Side-chain replacements in a nanobody against Anaerococcus glutaredoxin

The target is a glutaredoxin from Anaerococcus, a member of a family of small thiol-disulfide redox proteins. The site spans helices, strands and loops and includes the end of the chain, offering a mixture of hydrophobic side chains, glutamates and exposed backbone.

Target sequence: MIEIFVSKLCPDCTEIIENYNNDSKNFQGCEIIDITDSMINLKRFLAYRDNFNAFEEKIKTNQVGIPVKITDKKEVEFL

Starting nanobody sequence: EVQLLESGGGLVQPGGSLRLSCAASGFNFSLYSMSWVRQAPGKGPEWVSGIKPFSDKTYYARSVKGRFTISRDNSKNTLYLQMNSLRAEDTAVYYCARVAGYLEGGEYKARIEYRGQGTLVTVSS

Predicted starting complex, target first:
């Protein structure tokens, strides 16, 4: 299971969002989650950001930590 | 079953060019970071280049930057490495790898999850 956290307000996410909208077949098997669309989405993201060591540098430097790919609820890859 | 099949290796003269291909199957290729890793005779593996999913962000070892170009074609499930201005020290077995790629302290790092059997590149007069 793959989760991709983005935001329409994040310039670094623009290309991922465009690719998803233009060719969503390439995103089969993953869920695209815009953290600025709802509090539910934001809380879902913060459950990872607040609890995973992979986000430590992002937190320390006042970065949100998106775009990011979470695989199987444990593997973190910043995009 | 994840499979990665490299091709395009061969004998080439110094200053020449070669294009490697890697056919991927058994996973959704478009969702994964990919890398080229090489191993010269008698040496350990050396990371060469990486490409992130979704964006065209690419990364290169300093020894190949400006000479090599990594690319991907998600519609063909294929990873490429264009190698220009080849040198004798580029002689190695080149491996295609599915990786978990990340930045740590500003440096790109890649943990290999799967790799292929490799394709031999020999750069010699």
């Amino acid at each position: 299971m793959i989760e991709i956290f983005v935001s329409k307000l994040c310039p670094d996410c623009t290309e991922i969002i465009e690719n998803y909208n233009n060719d969503s077949k390439n995103f089969q098997g993953c869920e695209i989650i815009d953290i600025t669309d709802s509090m539910i989405n934001l809380k879902r993201f913060l459950a990872y950001r607040d609890n995973f060591n992979a986000f430590e540098e992002k937190i320390k430097t006042n970065q949100v930590g998106i775009p990011v790919k979470i695989t199987d609820k444990k593997e973190v890859e910043f995009l | 079953e994840v499979q990665l099949l490299e091709s395009g290796g061969g004998l080439v003269q110094p200053g020449g060019s070669l294009r490697l291909s890697c056919a991927a199957s058994g996973f959704n290729f478009s969702l994964y970071s990919m890398s080229w890793v090489r191993q010269a005779p008698g040496k350990g593996p050396e990371w060469v280049s990486g490409i992130k999913p979704f964006s065209d962000k690419t990364y290169y070892a300093r020894s190949v930057k400006g000479r090599f170009t990594i690319s991907r074609d998600n519609s063909k499930n294929t990873l490429y490495l264009q190698m220009n201005s080849l040198r004798a020290e580029d002689t190695a077995v080149y491996y295609c790898a599915r990786v978990a790629g990340y930045l740590e302290g500003g440096e790109y790092k890649a943990r290999i999850e799967y790799r292929g059997q490799g394709t031999l590149v020999t750069v010699s007069s």

All structures and binding effects described here are predicted by computation rather than measured in a laboratory. Residues are numbered sequentially along each chain, without an antibody numbering scheme.

At the start, the binder's CDR1 loop lies against target I2 and the stretch from N26 to C30. CDR2 meets target I4, E15, I16, F27 and L79, while CDR3 faces target E75 and E77. Each mutant is made from the running best and compared with it, and its replacements carry forward only if it takes over that role.

The first mutant, S55→E, replaces a CDR2 serine that rests against target E15. Modeling suggests that the binder loses affinity. No reliable pose emerges, but repulsion between the new glutamate and target E15 is a plausible cause.

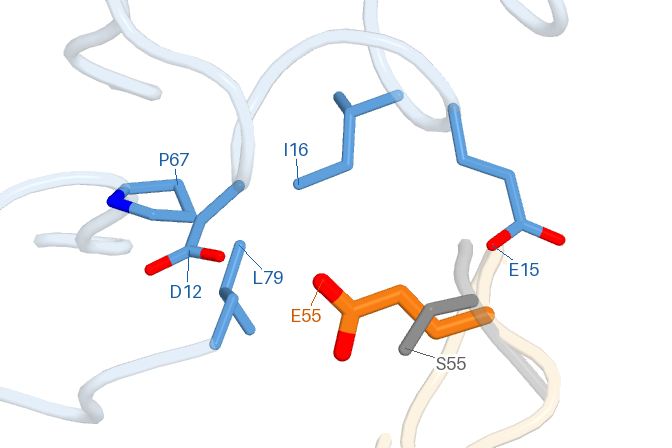
S55→E laid onto the earlier pose, with the old side chain gray, the new one orange, and target D12, E15, I16, P67 and L79 blue. Each close-up shows one of several predicted models, with close polar atoms joined by dashes; a bond that most other predictions lack is treated as absent in the text.

S33→R replaces a CDR1 serine that hydrogen-bonds to target E77. This mutant is predicted to perform worse than the running best. Its placement is uncertain. Although arginine complements glutamate in charge, it may be too long for a space that suits serine.

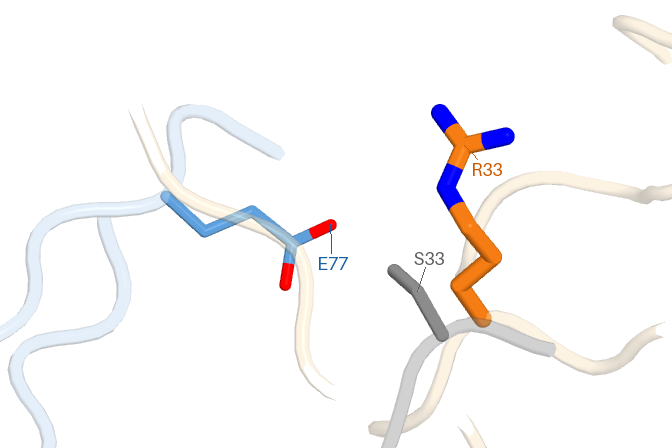
S33→R beside target E77.

L31→Y + G101→S changes a CDR1 leucine that touches target I2 and C30, and a CDR3 glycine. Their backbones hydrogen-bond to target K69 and E77, respectively. The pair produces looser predicted binding. No dependable structure results, so crowding by either larger side chain is only a possibility.

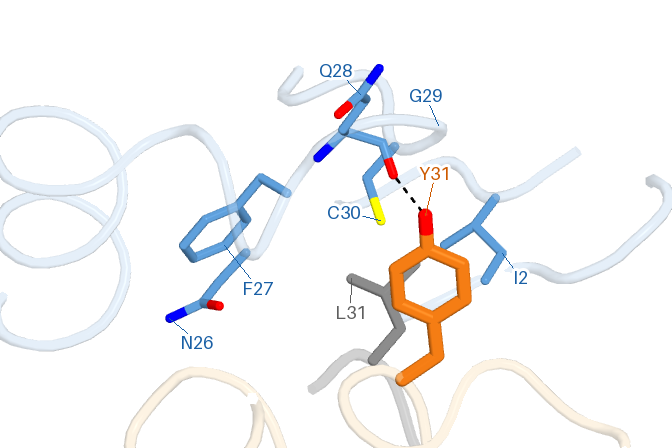
L31→Y with target I2 and N26 through C30.

P53→A + G105→F alters a CDR2 proline lying against target L79 and a CDR3 glycine with no consistent target contact. Computed affinity falls. The bound arrangement is unresolved, but proline and glycine both strongly influence backbone shape, so either replacement might disturb its loop.

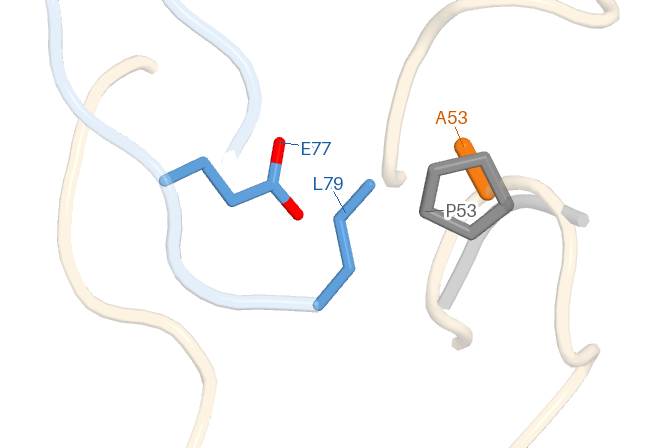
P53→A near target E77 and L79.

S55→T adds a methyl group to the serine beside target E15. Predicted binding improves, and this mutant becomes the running best. Threonine touches both E15 and I16 of the target, while binder F54 gives up its contact with I16. The short branch probably supplies useful hydrophobic surface without placing a charge beside the glutamate.

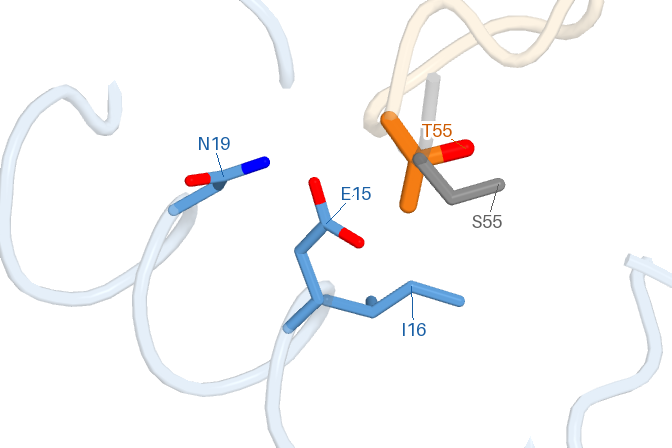
S55→T with target E15, I16 and N19.

In L31→N + L103→M, the first leucine now touches target I2 and F27, and the second, in CDR3, grazes target F78. The modeled verdict is improved binding, and both replacements join the running best. Binder N31 keeps the I2 contact and the backbone bond to target K69, and adds hydrogen bonds to the backbone of target N26 and Q28. M103 has no lasting target contact. Elsewhere, binder F54 gains target C30, and binder K52 loses its bond to target F78. The new hydrogen bonds are the likelier explanation, although neither replacement is tested alone.

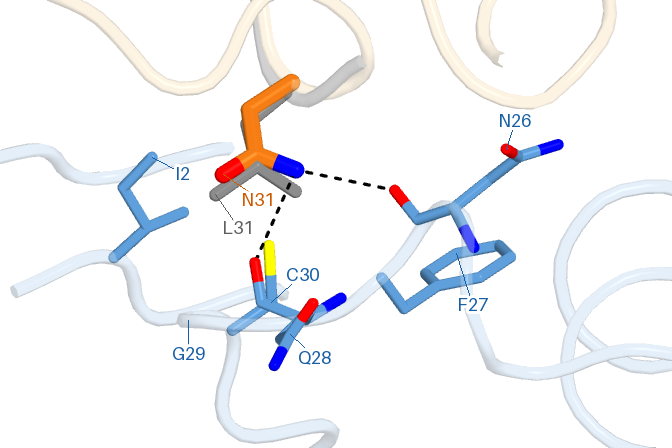
L31→N with target I2 and N26 through C30.

N31→H replaces that asparagine, with its bonds to the backbone of target N26 and Q28. Modeling suggests a loss of affinity. Histidine touches target I2 and C30 and still bonds to Q28 and K69, but not to N26. Its ring apparently cannot serve both backbone sites as the small amide does.

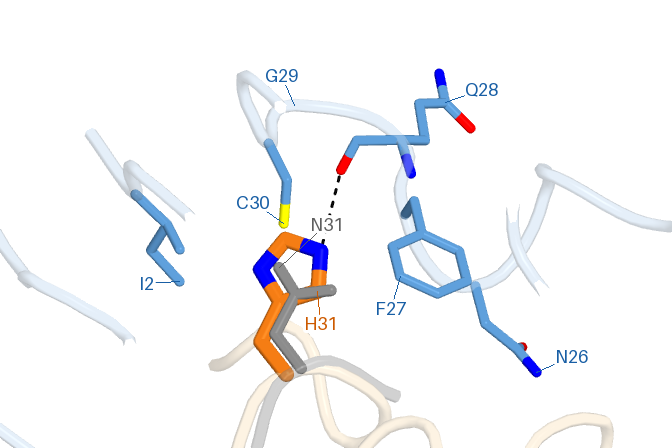
N31→H with target I2 and N26 through C30.

N31→L + P53→F exchanges the same asparagine along with the proline against target L79. The mutant is expected to perform far worse than the running best, and it has no trustworthy pose. Leucine cannot form side-chain hydrogen bonds and phenylalanine may crowd CDR2, but their contributions cannot be separated.

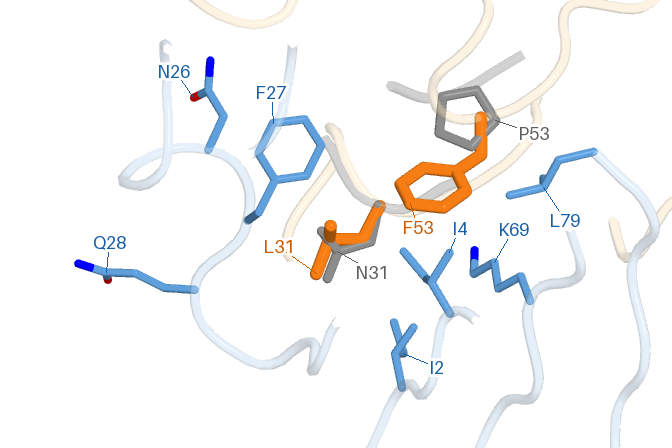
N31→L + P53→F with target I2, I4, N26, F27, Q28, K69 and L79.

A100→V enlarges a CDR3 alanine that only brushes target E77. Predicted affinity rises sharply, making this the running best. Valine sits against both E75 and E77 of the target. Glutamates have nonpolar methylene groups beneath their charged tips, and the branched side chain probably fills a gap along them.

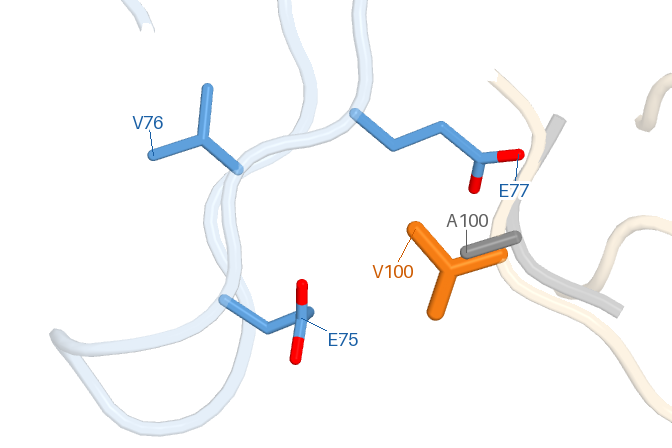
A100→V with target E75, V76 and E77.

N28→T + N31→Y replaces two CDR1 asparagines. Both bond to the backbone of target Q28, and binder N31 also bonds to that of target N26. Computed binding suffers greatly. Threonine makes no stable contact, tyrosine keeps the Q28 bond but lacks the N26 bond, and binder Y32 loses a contact with target I2. A thinner hydrogen-bond network is the likely cause, with either replacement potentially contributing.

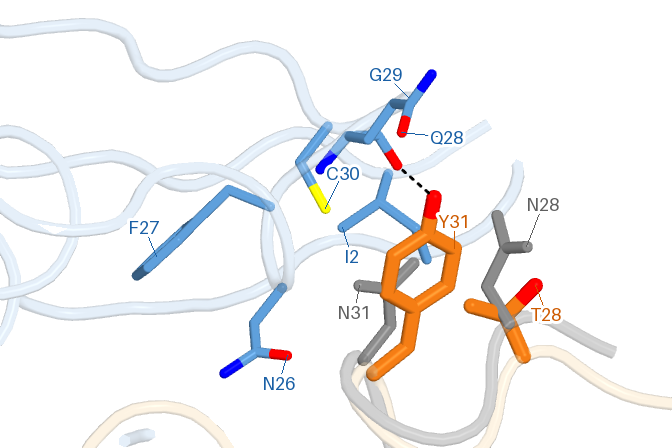
N28→T + N31→Y with target I2 and N26 through C30.

N31→Y + G101→S changes the asparagine bridging target N26 and Q28 and the glycine whose backbone bonds to target E77. The predicted verdict is much worse binding. Tyrosine spreads over target I2, Q28, G29 and C30, and serine adds a bond to E77. However, the N26 bond disappears, as do the contact of binder Y32 with target I2 and the bond of binder K52 to target L79. The added contacts seem not to repay those they displace.

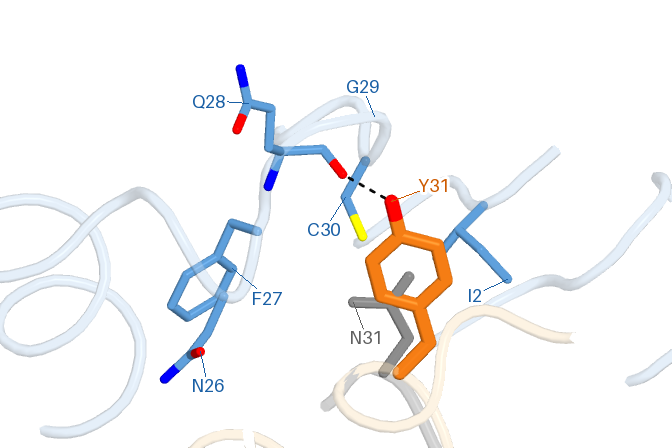
N31→Y with target I2 and N26 through C30.

G101→K puts a positive side chain on the glycine bonded to target E77. Modeling suggests that the binder loses a great deal of affinity. Lysine merely skims target V76 and E77, and the backbone bond is gone. Binder V100 loses its E77 contact, and binder R111 loses its salt bridge to target E75. Despite new contacts for binder K52 and M103, the bulk probably unseats CDR3 from the target strand.

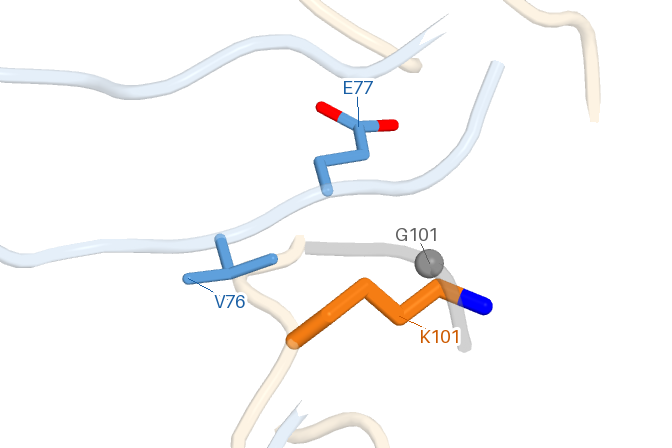
G101→K near target V76 and E77, with the old binder laid onto the new pose.

S30→D + F54→I replaces a CDR1 serine bonded to the backbone of target N26 and a CDR2 phenylalanine nestled among target I4, F27, C30 and L79. In the prediction, this mutant performs far worse than the running best. No clear pose is available to explain why. Aspartate lacks serine's hydrogen-bond donor, and isoleucine may fill the hydrophobic patch less well than a ring.

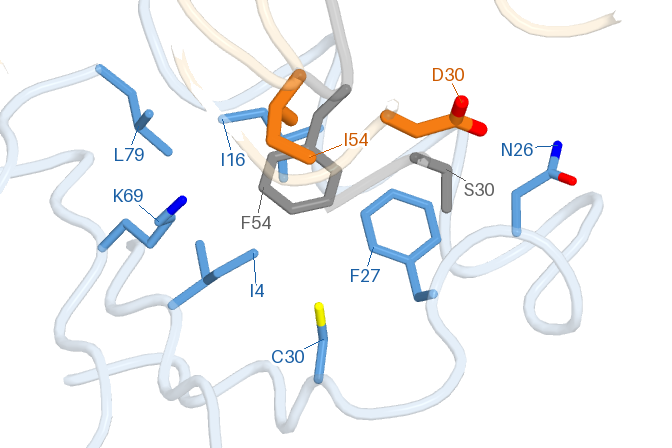
S30→D + F54→I with target I4, I16, N26, F27, C30, K69 and L79.

K52→L removes the CDR2 lysine that bonds to the backbone of target L79. It produces much looser modeled binding, with no settled pose. L79 ends the target chain shown, so a long, positive hydrogen-bond donor plausibly suits its terminal oxygens in a way leucine cannot.

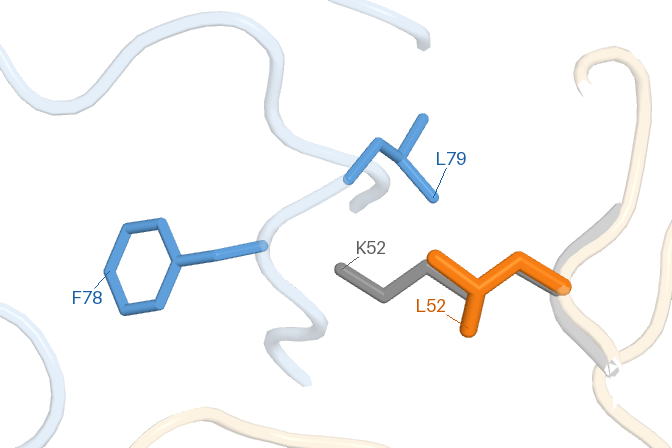
K52→L laid onto the earlier pose, beside target F78 and L79.

N28→Q + V100→I lengthens both the asparagine bonded to target Q28 and the valine against target E75 and E77. Predicted affinity holds about steady, and the running best is unchanged. The new glutamine scarcely reaches target Q28, while isoleucine keeps both glutamate contacts. The lost bond may matter little, unless a gain from isoleucine masks its cost.

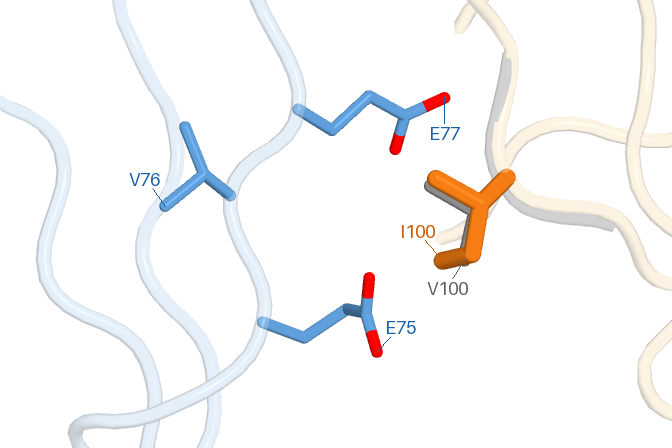
V100→I with target E75, V76 and E77.

N31→Q + R111→F replaces the asparagine bonded to target N26 and Q28 and the CDR3 arginine paired with target E75. Binding is predicted to suffer heavily. Glutamine keeps the Q28 bond but misses N26, despite having the same amide group, and phenylalanine finds no regular partner. Both the missing hydrogen bond and the missing salt bridge may contribute.

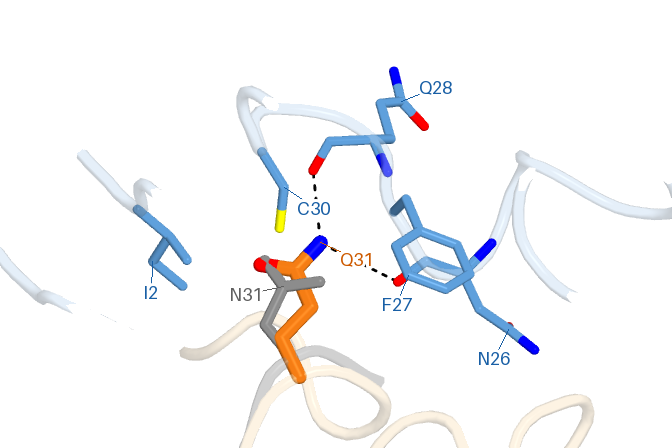
N31→Q with target I2, N26, F27, Q28 and C30.

Y32→D replaces a CDR1 tyrosine that leans on target I2. The computed verdict is much weaker binding. Aspartate forms a salt bridge with target K69, but binder V100 and G101 both lose their hold on target E77, and the contacts of binder K52, F54 and M103 shift. The ring may support neighboring CDR3 as well as covering I2, roles that a new charge pair does not fill.

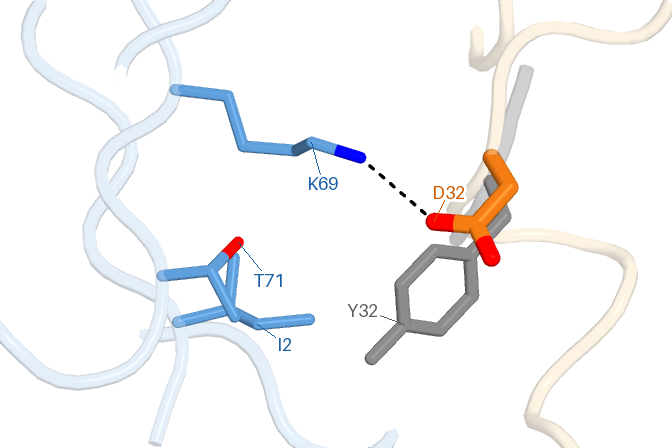
Y32→D with target I2, K69 and T71.

K52→L + F54→M changes the lysine bonded to target L79 and the phenylalanine among target I4, F27, C30 and L79. Modeling suggests a large loss of affinity. Leucine touches L79 without a hydrogen bond, while methionine keeps target I4 and F27 but trades C30 and L79 for I16 and Y20. Binder N31 loses its bond to target N26, and framework N74 no longer rests against that residue. The earlier K52→L result could account for the drop, so methionine's own effect is unknown.

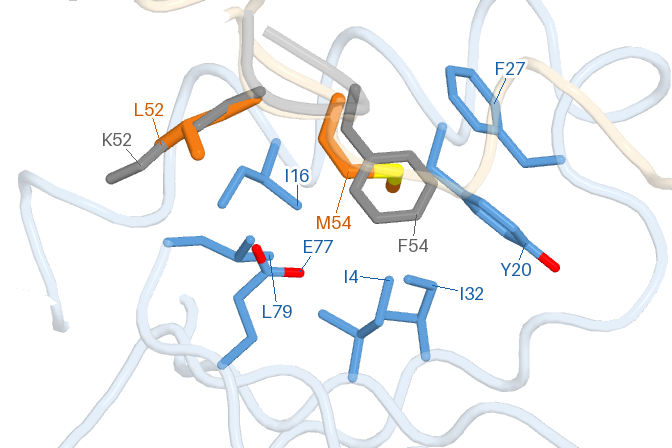
K52→L + F54→M with target I4, I16, Y20, F27, I32, E77 and L79.

T55→Q replaces the threonine against target E15 and I16. This mutant is predicted to perform worse than the running best. Glutamine keeps both contacts and reaches target L79, while the bond from binder K52 moves from target L79 to F78. These contacts do not clearly explain the loss, though the result with glutamate also suggests that a long side chain fits poorly here.

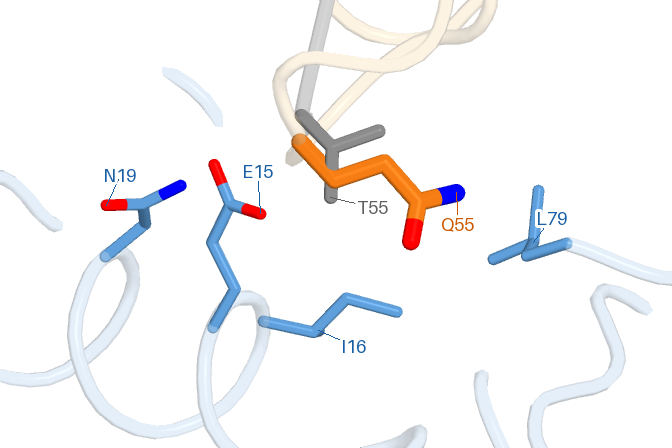
T55→Q with target E15, I16, N19 and L79.

The best design in the series carries L31→N + S55→T + A100→V + L103→M. It is predicted to bind far better than the start, and its interface is modeled with confidence.

Final nanobody sequence: EVQLLESGGGLVQPGGSLRLSCAASGFNFSNYSMSWVRQAPGKGPEWVSGIKPFTDKTYYARSVKGRFTISRDNSKNTLYLQMNSLRAEDTAVYYCARVVGYMEGGEYKARIEYRGQGTLVTVSS

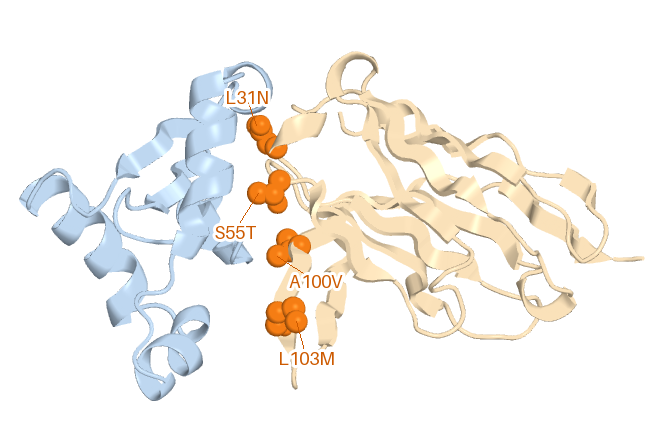
The whole final complex, with the target pale blue, the binder pale orange and the side chains that differ from the start as orange spheres.

Against this target, the predictions favor a CDR1 with short polar side chains: asparagine at 31 to bridge the backbone of target N26 and Q28, and serines at 30 and 33 to bond to target N26 and E77. Tyrosine at 32 covers target I2. In CDR2, they favor lysine at 52 for the target's chain end and compact threonine at 55 against target E15 and I16. Binder P53 and F54 supply hydrophobic contact, although they are only varied in pairs with other positions. In CDR3, the preference is for a branched aliphatic residue at 100 and glycine at 101, with R111 kept opposite target E75.

The predictions argue against longer or bulkier side chains at binder positions 31, 33, 55 and 101, and against acids at 32 and 55. They also caution against adding a charge simply because its opposite lies nearby. This site appears to reward small gains in fit that leave its backbone hydrogen bonds intact.